Scientist: One leucine on a strand of the target meets three antibody loops at once, from both the heavy and light chains. The target is a bacterial DUF4911 domain-containing protein, and the binder is an antibody Fv.

Target: MQVLPEECSVRNYLIDPYQIHYLRFIIEAYPGMAVVSTVDSTLGLVSIAVAPGCESDILQILEAERETLKLSEVDLNS

Starting design: VH: EVQLVESGGGLVQPGGSLRLSCAASGLTLSDYYMSWVRQAPGKGLEWVSVFAPDGSTNNADSVKGRFTISRDNSKNTLYLQMNSLRAEDTAVYYCARLRSTTGMGVWGQGTTVTVSS VL: DIQMTQSPSSLSASVGDRVTITCRASQSGISVINWYQQKPGKAPKLLIYAFEWLESGVPSRFSGSGSGTDFTLTISSLQPEDFAIYYCQESYPGDYPYTFGPGTKVDIK

Modelled complex:
Amino acid sequence: MQVLPEECSVRNYLIDPYQIHYLRFIIEAYPGMAVVSTVDSTLGLVSIAVAPGCESDILQILEAERETLKLSEVDLNS
Amino acid sequence: EVQLVESGGGLVQPGGSLRLSCAASGLTLSDYYMSWVRQAPGKGLEWVSVFAPDGSTNNADSVKGRFTISRDNSKNTLYLQMNSLRAEDTAVYYCARLRSTTGMGVWGQGTTVTVSS
Amino acid sequence: DIQMTQSPSSLSASVGDRVTITCRASQSGISVINWYQQKPGKAPKLLIYAFEWLESGVPSRFSGSGSGTDFTLTISSLQPEDFAIYYCQESYPGDYPYTFGPGTKVDIK
Repeated sequence: MQVLPEECSVRNYLIDPYQIHYLRFIIEAYPGMAVVSTVDSTLGLVSIAVAPGCESDILQILEAERETLKLSEVDLNS
Repeated sequence: EVQLVESGGGLVQPGGSLRLSCAASGLTLSDYYMSWVRQAPGKGLEWVSVFAPDGSTNNADSVKGRFTISRDNSKNTLYLQMNSLRAEDTAVYYCARLRSTTGMGVWGQGTTVTVSS
Repeated sequence: DIQMTQSPSSLSASVGDRVTITCRASQSGISVINWYQQKPGKAPKLLIYAFEWLESGVPSRFSGSGSGTDFTLTISSLQPEDFAIYYCQESYPGDYPYTFGPGTKVDIK
């Protein structure tokens, strides 16, 4: 039985701009789970595309790093 | 240390013009979003204008067409050219640097503009 | 047009009191909330950025919380130096405008 194609879920965050590389390092240490994209490097606005079925794992990682990275989830509705 | 110092305030008649300056030290202005915020006597804070690192600008509707924000990178100075001044433009004008998360983390001491006949 | 609100507009409190100030964002969704303190004759000072994070040097008795359109600033045990006007401010990452709430004056009882 074929599983229907799945789509990534996208979450957006504010982070200290100097920490963007560290966030990429943490997230991309888990191959195939998520991709970090920089939306605005000056404001520290990033987008994380999470592979289907990886949402719980990625959110746990982000929560563990939230204080260190000063992560704040934001909605982009523009 | 990081400092923003405003100057150029004063008394001016309605319809007049002033140019405010904000000299920065301890930071390179072109790396940051920079803003002007004003406060009329006894009133709250009102955002006026912003200058983005990429050179784009935006003004509050209340001053659009009358005020122009600009930046001189060689002098590390932000400006606010205020034309067609009105009594309601009377305020202390602050220069502020946005931090990386959009809050205004560095403020100058303010310069006072009084528009009166 | 939807505008930010703050409540109360003023309050009187004693040293040691827990103080809560609320702010309603003008739009749900993309607003980021920051909080400022301003003392007479002084520039505003950033206290809380991005909903909950303390600016460097700000005492831990200050905290920010909330979601959607409703946000709060809490001072867990009011100190003599905390008598000031407090402003919330909404911002939109990568967009405009930046809008301040009308302010809340905290006076000594």

Colleague: That leucine is L14. Numbering runs sequentially along each chain; binder residues are marked heavy or light, and the rest are the target's. Every structure and outcome here is computed, not measured.

Scientist: The first step pairs light G29V with light W53F. The glycine, in CDR-L1, grazes D75. The tryptophan, in CDR-L2, lies against R66, E67 and K70 and hydrogen-bonds to S72 and the L71 backbone. Is binding impaired?

Colleague: Yes, severely, in the prediction, and no reliable pose emerges. Phenylalanine lacks tryptophan's hydrogen-bonding NH, which may matter, but the two swaps can't be separated.

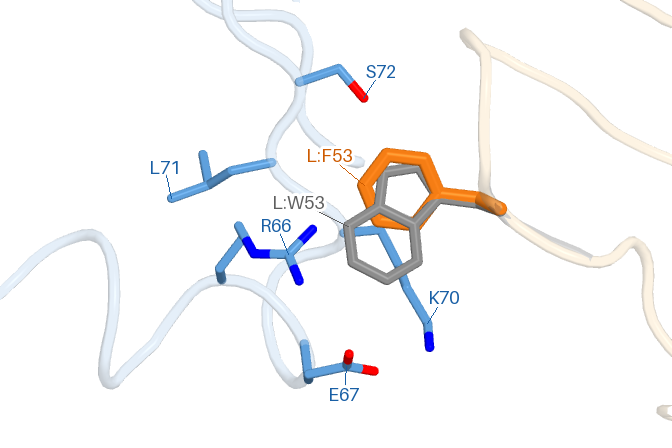
Light W53F overlaid on the earlier pose by R66, E67, K70, L71 and S72, with the old side chain gray, the new orange and target residues blue. The close-ups each come from a single predicted structure, whose polar contacts are dashed; a bond that most other predictions lack is treated as absent in the text.

Scientist: What does light W53E alone, replacing that same ring, do to complex formation?

Colleague: It is predicted to be strongly disfavored, again without a dependable pose. Glutamate might seem to suit R66 and K70, but it probably can't replace a broad ring lying along their side chains.

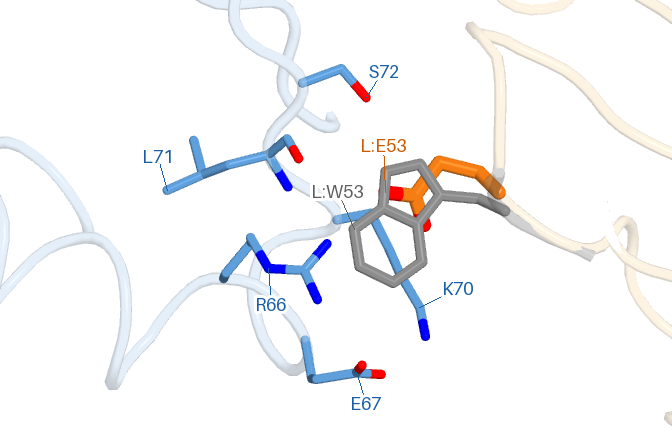
Light W53E overlaid on the earlier pose near R66, E67 and K70.

Scientist: Light P93, in CDR-L3, rests on L14 and L45. Does light P93A retain less affinity?

Colleague: No, predicted affinity is about the same. Alanine only brushes L45, so the proline's packing seems to add little. The starting design stays.

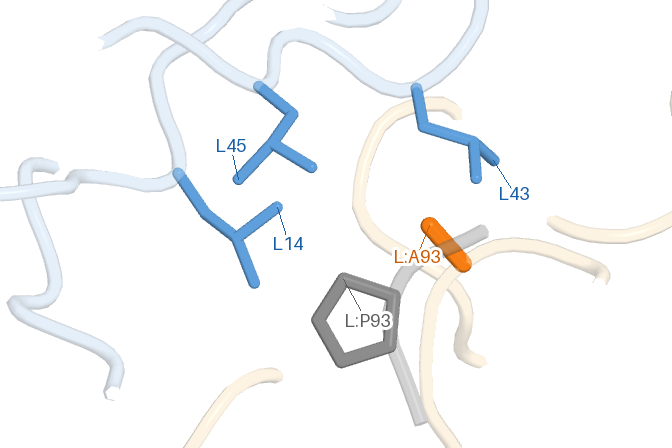
Light P93A with L14, L43 and L45.

Scientist: Next door, light G94 just reaches L43. Does light G94N bind more tightly or more loosely?

Colleague: More tightly, by prediction, making it the best design so far. Asparagine settles against L45, plausibly covering leucine surface that glycine, with no side chain, leaves open.

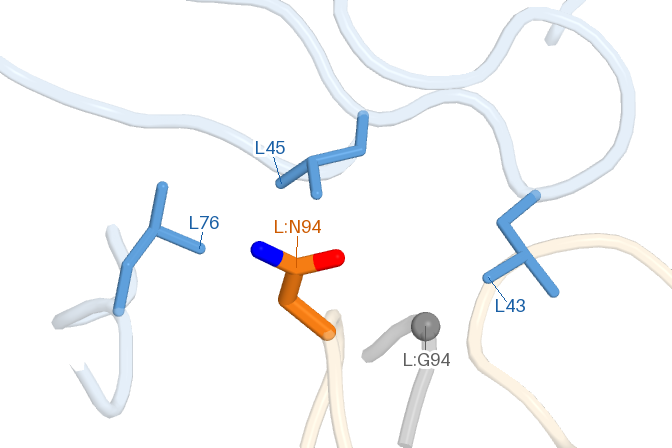
Light G94N with L43, L45 and L76.

Scientist: Heavy S100, in CDR-H3, sits against P17 and L43. What would you anticipate from heavy S100V?

Colleague: Essentially no change in predicted binding, so serine stays. Valine keeps P17 and trades L43 for D16, suggesting that another compact side chain fits without adding anything.

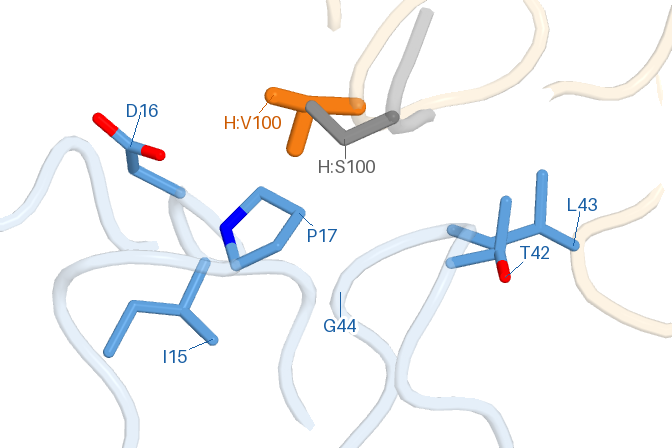
Heavy S100V with D16, P17 and L43.

Scientist: Does heavy S100K, at that same spot by P17 and L43, impair binding?

Colleague: Yes, the predicted loss is large, and no trustworthy pose is found. A long, charged side chain is probably hard to accommodate beside those nonpolar residues.

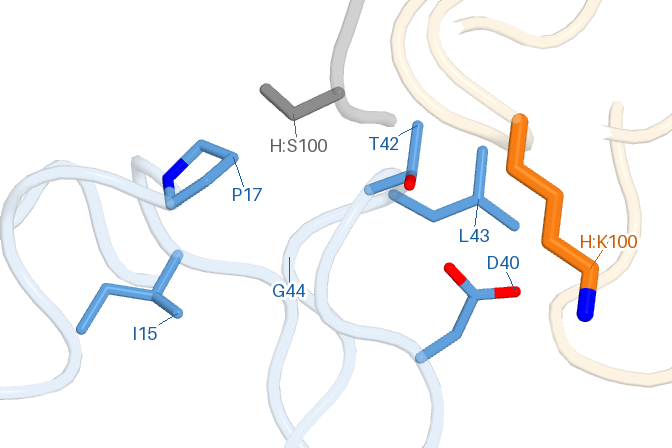
Heavy S100K overlaid on the earlier pose near P17 and L43.

Scientist: Now heavy R99A with light I30S. The CDR-H3 arginine skims L43, and the CDR-L1 isoleucine by now only skims D75 and N77. How does complex formation fare?

Colleague: It is predicted to be favored, and both swaps join the best design so far. The new residues make the same faint contacts, while heavy S100 gains a backbone-to-backbone hydrogen bond with G44. Shedding arginine may let the loop settle, and serine may suit its polar neighbors, but neither swap can be credited alone.

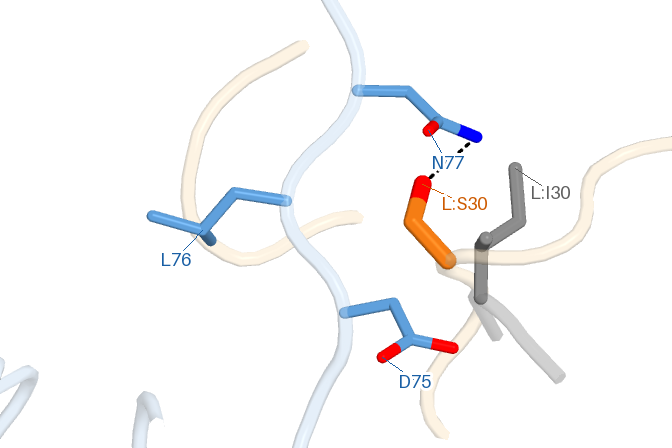
Light I30S with D75, L76 and N77.

Scientist: Heavy T101, in CDR-H3, leans on L14. Does heavy T101Y retain less affinity than the best design so far?

Colleague: No, it is predicted to hold more, and we keep it. Tyrosine packs against L14, I15, D16 and K70, hydrogen-bonds to the backbones of D16, L69 and K70, and pairs its own backbone with that of L43. Heavy S100 returns to L43 but loses its G44 bond, and light W53 lets go of L71. The ring's reach and its hydroxyl probably outweigh those losses by bridging separate stretches of the target.

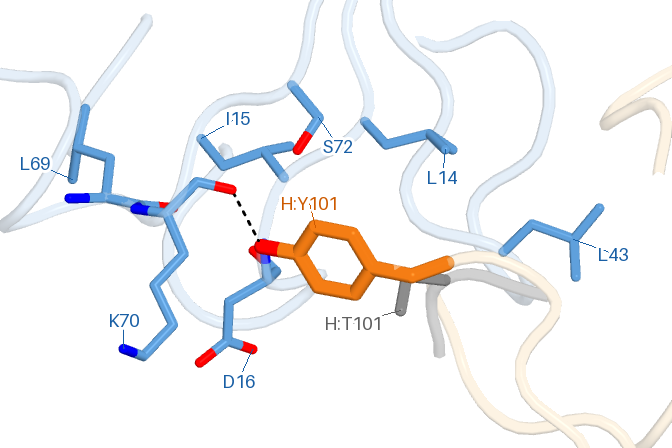
Heavy T101Y with L14, I15, D16, L43, L69 and K70.

Scientist: In CDR-L2, take light A50P with light F51M. The alanine now only grazes S72, while the phenylalanine presses against it. Tighter or looser?

Colleague: Much looser, as modelled. Proline reaches L14 and light W53 regains L71, but methionine finds no lasting contact and heavy Y101 loses its backbone bond to L43. Either the missing ring or proline's constraint on the loop could be responsible.

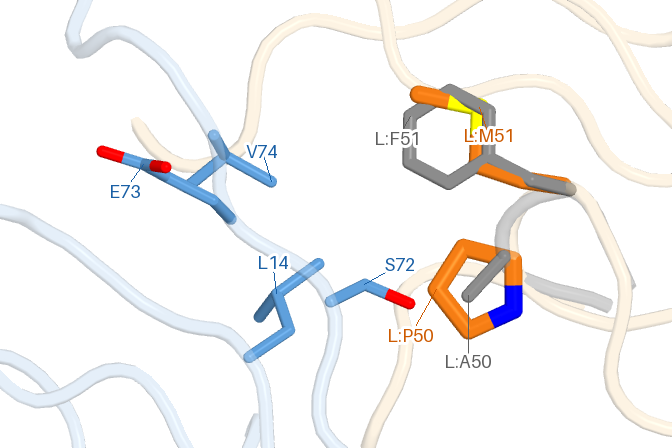
Light A50P and light F51M with L14, S72, E73 and V74.

Scientist: Light Y96, in CDR-L3, makes no consistent contact with the target. What would you expect from light Y96H?

Colleague: A decline in predicted binding. Histidine makes none either, yet heavy S100 comes off L43 and light P93 loses a contact with V74, though light W53 recovers its L71 bond. The tyrosine may support the loops indirectly.

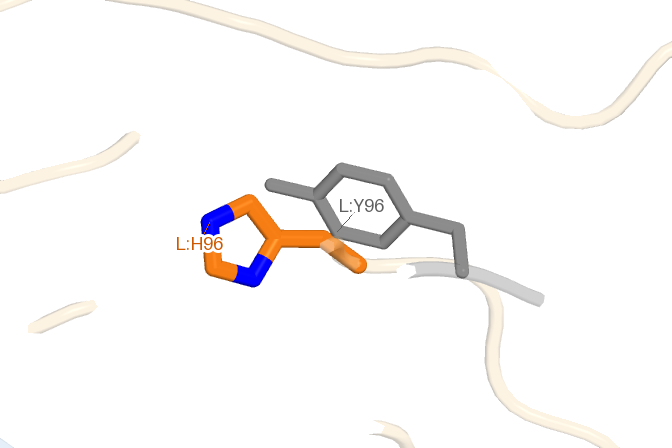
Light Y96H, with no target residue close enough to draw.

Scientist: Is binding impaired by light F51V alone, replacing the ring that rests on S72?

Colleague: Yes, the predicted damage is large. Valine has no stable hold on the target, light P93 leaves V74, and light W53 loses its S72 hydrogen bond while regaining the one to L71. Neither methionine nor valine maintains the S72 contact, so the ring's size and flat shape likely matter.

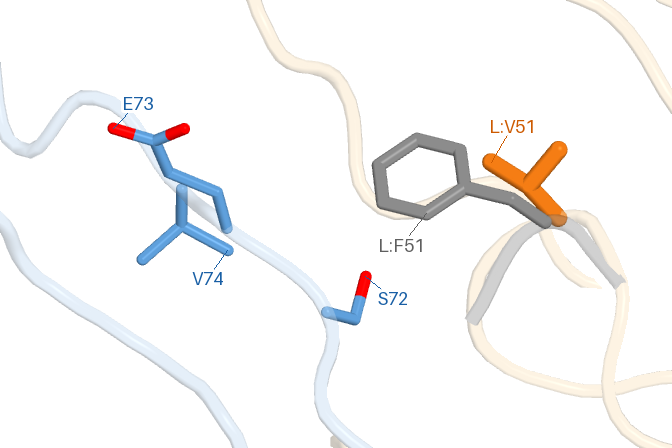
Light F51V with S72, E73 and V74.

Scientist: Light W53 still lies along R66, E67 and K70 and bonds to S72. What does light W53R do to complex formation?

Colleague: It is predicted to be heavily disfavored, with no credible pose. Arginine can donate hydrogen bonds, but it brings positive charge toward R66 and K70. Since both charges fare badly here, the large neutral ring seems to be what counts.

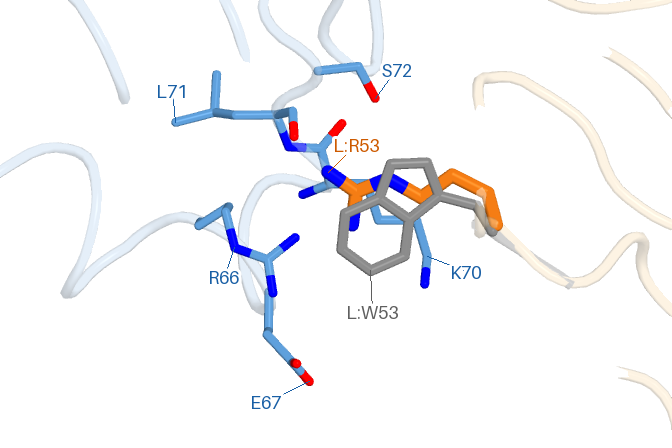
Light W53R overlaid on the earlier pose near R66, E67, K70 and S72.

Scientist: Back to heavy S100, against P17 and L43. Does heavy S100N retain less affinity?

Colleague: Yes, it is predicted to retain less. Asparagine keeps only P17, although light P93 picks up L14. Valine also gives up L43, without penalty, so the likelier problem is a larger polar group in a snug, partly nonpolar spot.

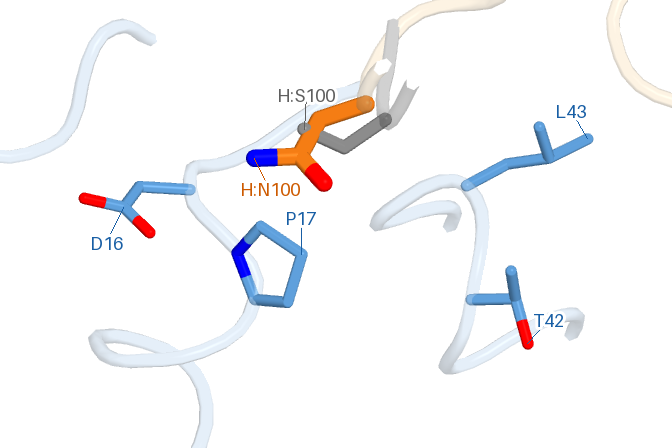
Heavy S100N with D16, P17, T42 and L43.

Scientist: Heavy L98, in CDR-H3, has no regular contact with the target. Does heavy L98I bind more tightly or more loosely?

Colleague: More tightly, according to the prediction, so it becomes the best design so far. Isoleucine merely brushes L43, too little to explain the gain. Its branching near the backbone may help shape the loop.

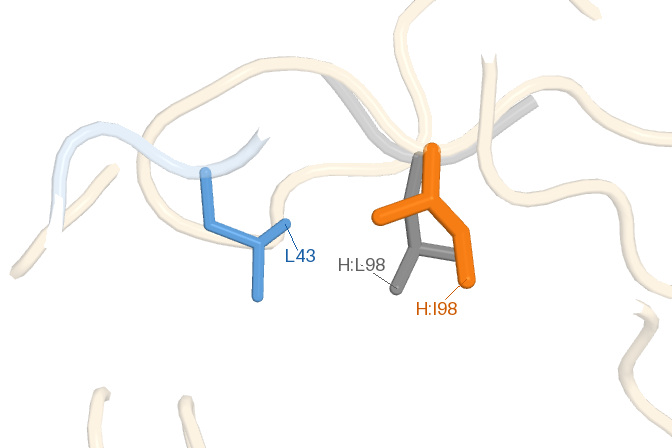
Heavy L98I with L43.

Scientist: What would you anticipate from heavy T102Y with light Y96H? The CDR-H3 threonine now just grazes L43, and the light-chain tyrosine still has no lasting target contact.

Colleague: A decline in computed binding. The new tyrosine packs against L14 and L43, and histidine brushes L43. Heavy S100 and light N94 gain hydrogen bonds to the T42 and L76 backbones, respectively. But heavy P53 leaves T42, heavy S100 leaves L43, and heavy Y101 loses its L69 bond. Light Y96H is unfavorable alone, so it may be the cause, and heavy T102Y can't be judged separately.

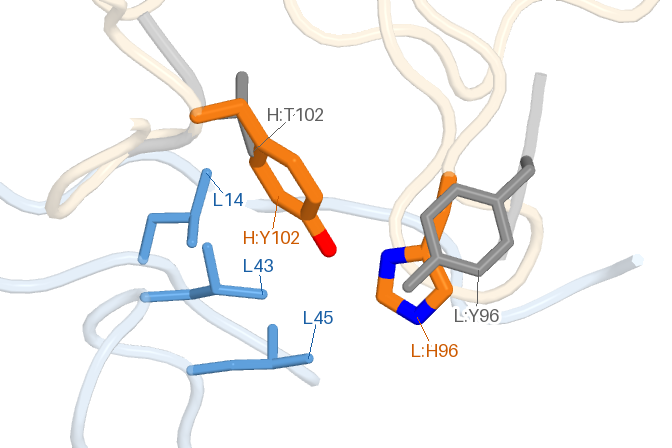
Heavy T102Y and light Y96H with L14, L43 and L45.

Scientist: Light G29 only grazes D75. Is binding impaired by light G29S?

Colleague: No, it is predicted to be preserved. Serine makes no persistent contact, so this edge of the site seems to offer it little. Glycine stays.

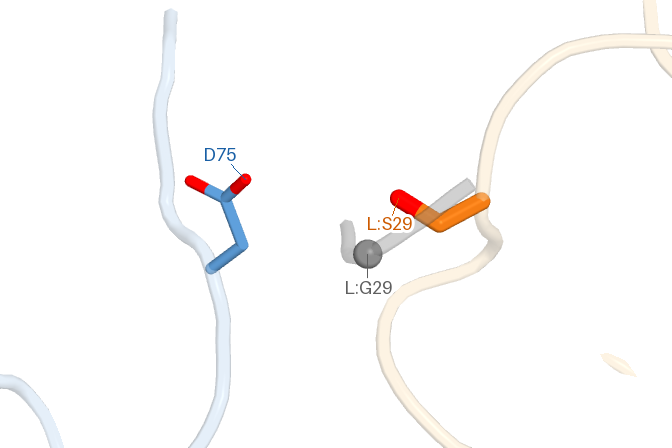
Light G29S with D75.

Scientist: Which design is best overall?

Colleague: The one carrying heavy L98I, R99A and T101Y with light I30S and G94N. Its predicted binding is far better than the starting design's, and its modelled interface is confident.

Final design: VH: EVQLVESGGGLVQPGGSLRLSCAASGLTLSDYYMSWVRQAPGKGLEWVSVFAPDGSTNNADSVKGRFTISRDNSKNTLYLQMNSLRAEDTAVYYCARIASYTGMGVWGQGTTVTVSS VL: DIQMTQSPSSLSASVGDRVTITCRASQSGSSVINWYQQKPGKAPKLLIYAFEWLESGVPSRFSGSGSGTDFTLTISSLQPEDFAIYYCQESYPNDYPYTFGPGTKVDIK

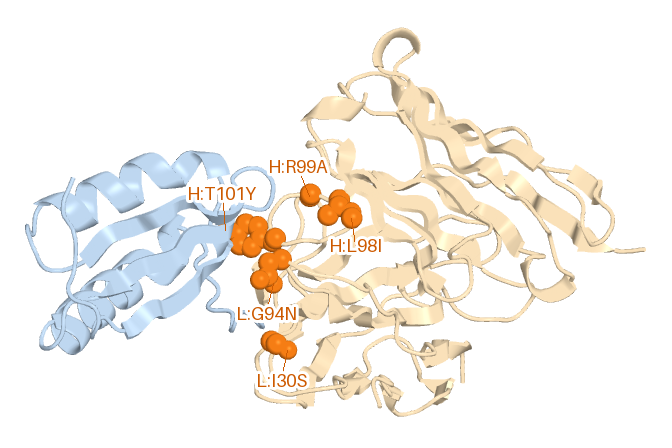
The whole final complex, target pale blue and binder pale orange, with side chains that differ from the start as orange spheres.

Scientist: So what does this target want from a binder?

Colleague: The predictions favor aromatic side chains at three positions: light W53 along R66, E67 and K70, bonding to S72; light F51 against S72; and heavy Y101 reaching from L14 to K70 with hydrogen bonds to the target's backbone. Around them, heavy Y33 bonds to D40 and covers T42 and L43, light E52 forms a salt bridge with R66, and light S30 ends up bonding to N77, though only that last position is varied here.

They also favor a compact residue at heavy 100, asparagine over glycine at light 94, and isoleucine at heavy 98 and tyrosine at light 96, both probably acting through loop shape. Light 93 tolerates alanine, and light 29 serine. They argue against either charge at light 53, losing the ring at light 51, and lysine or asparagine at heavy 100.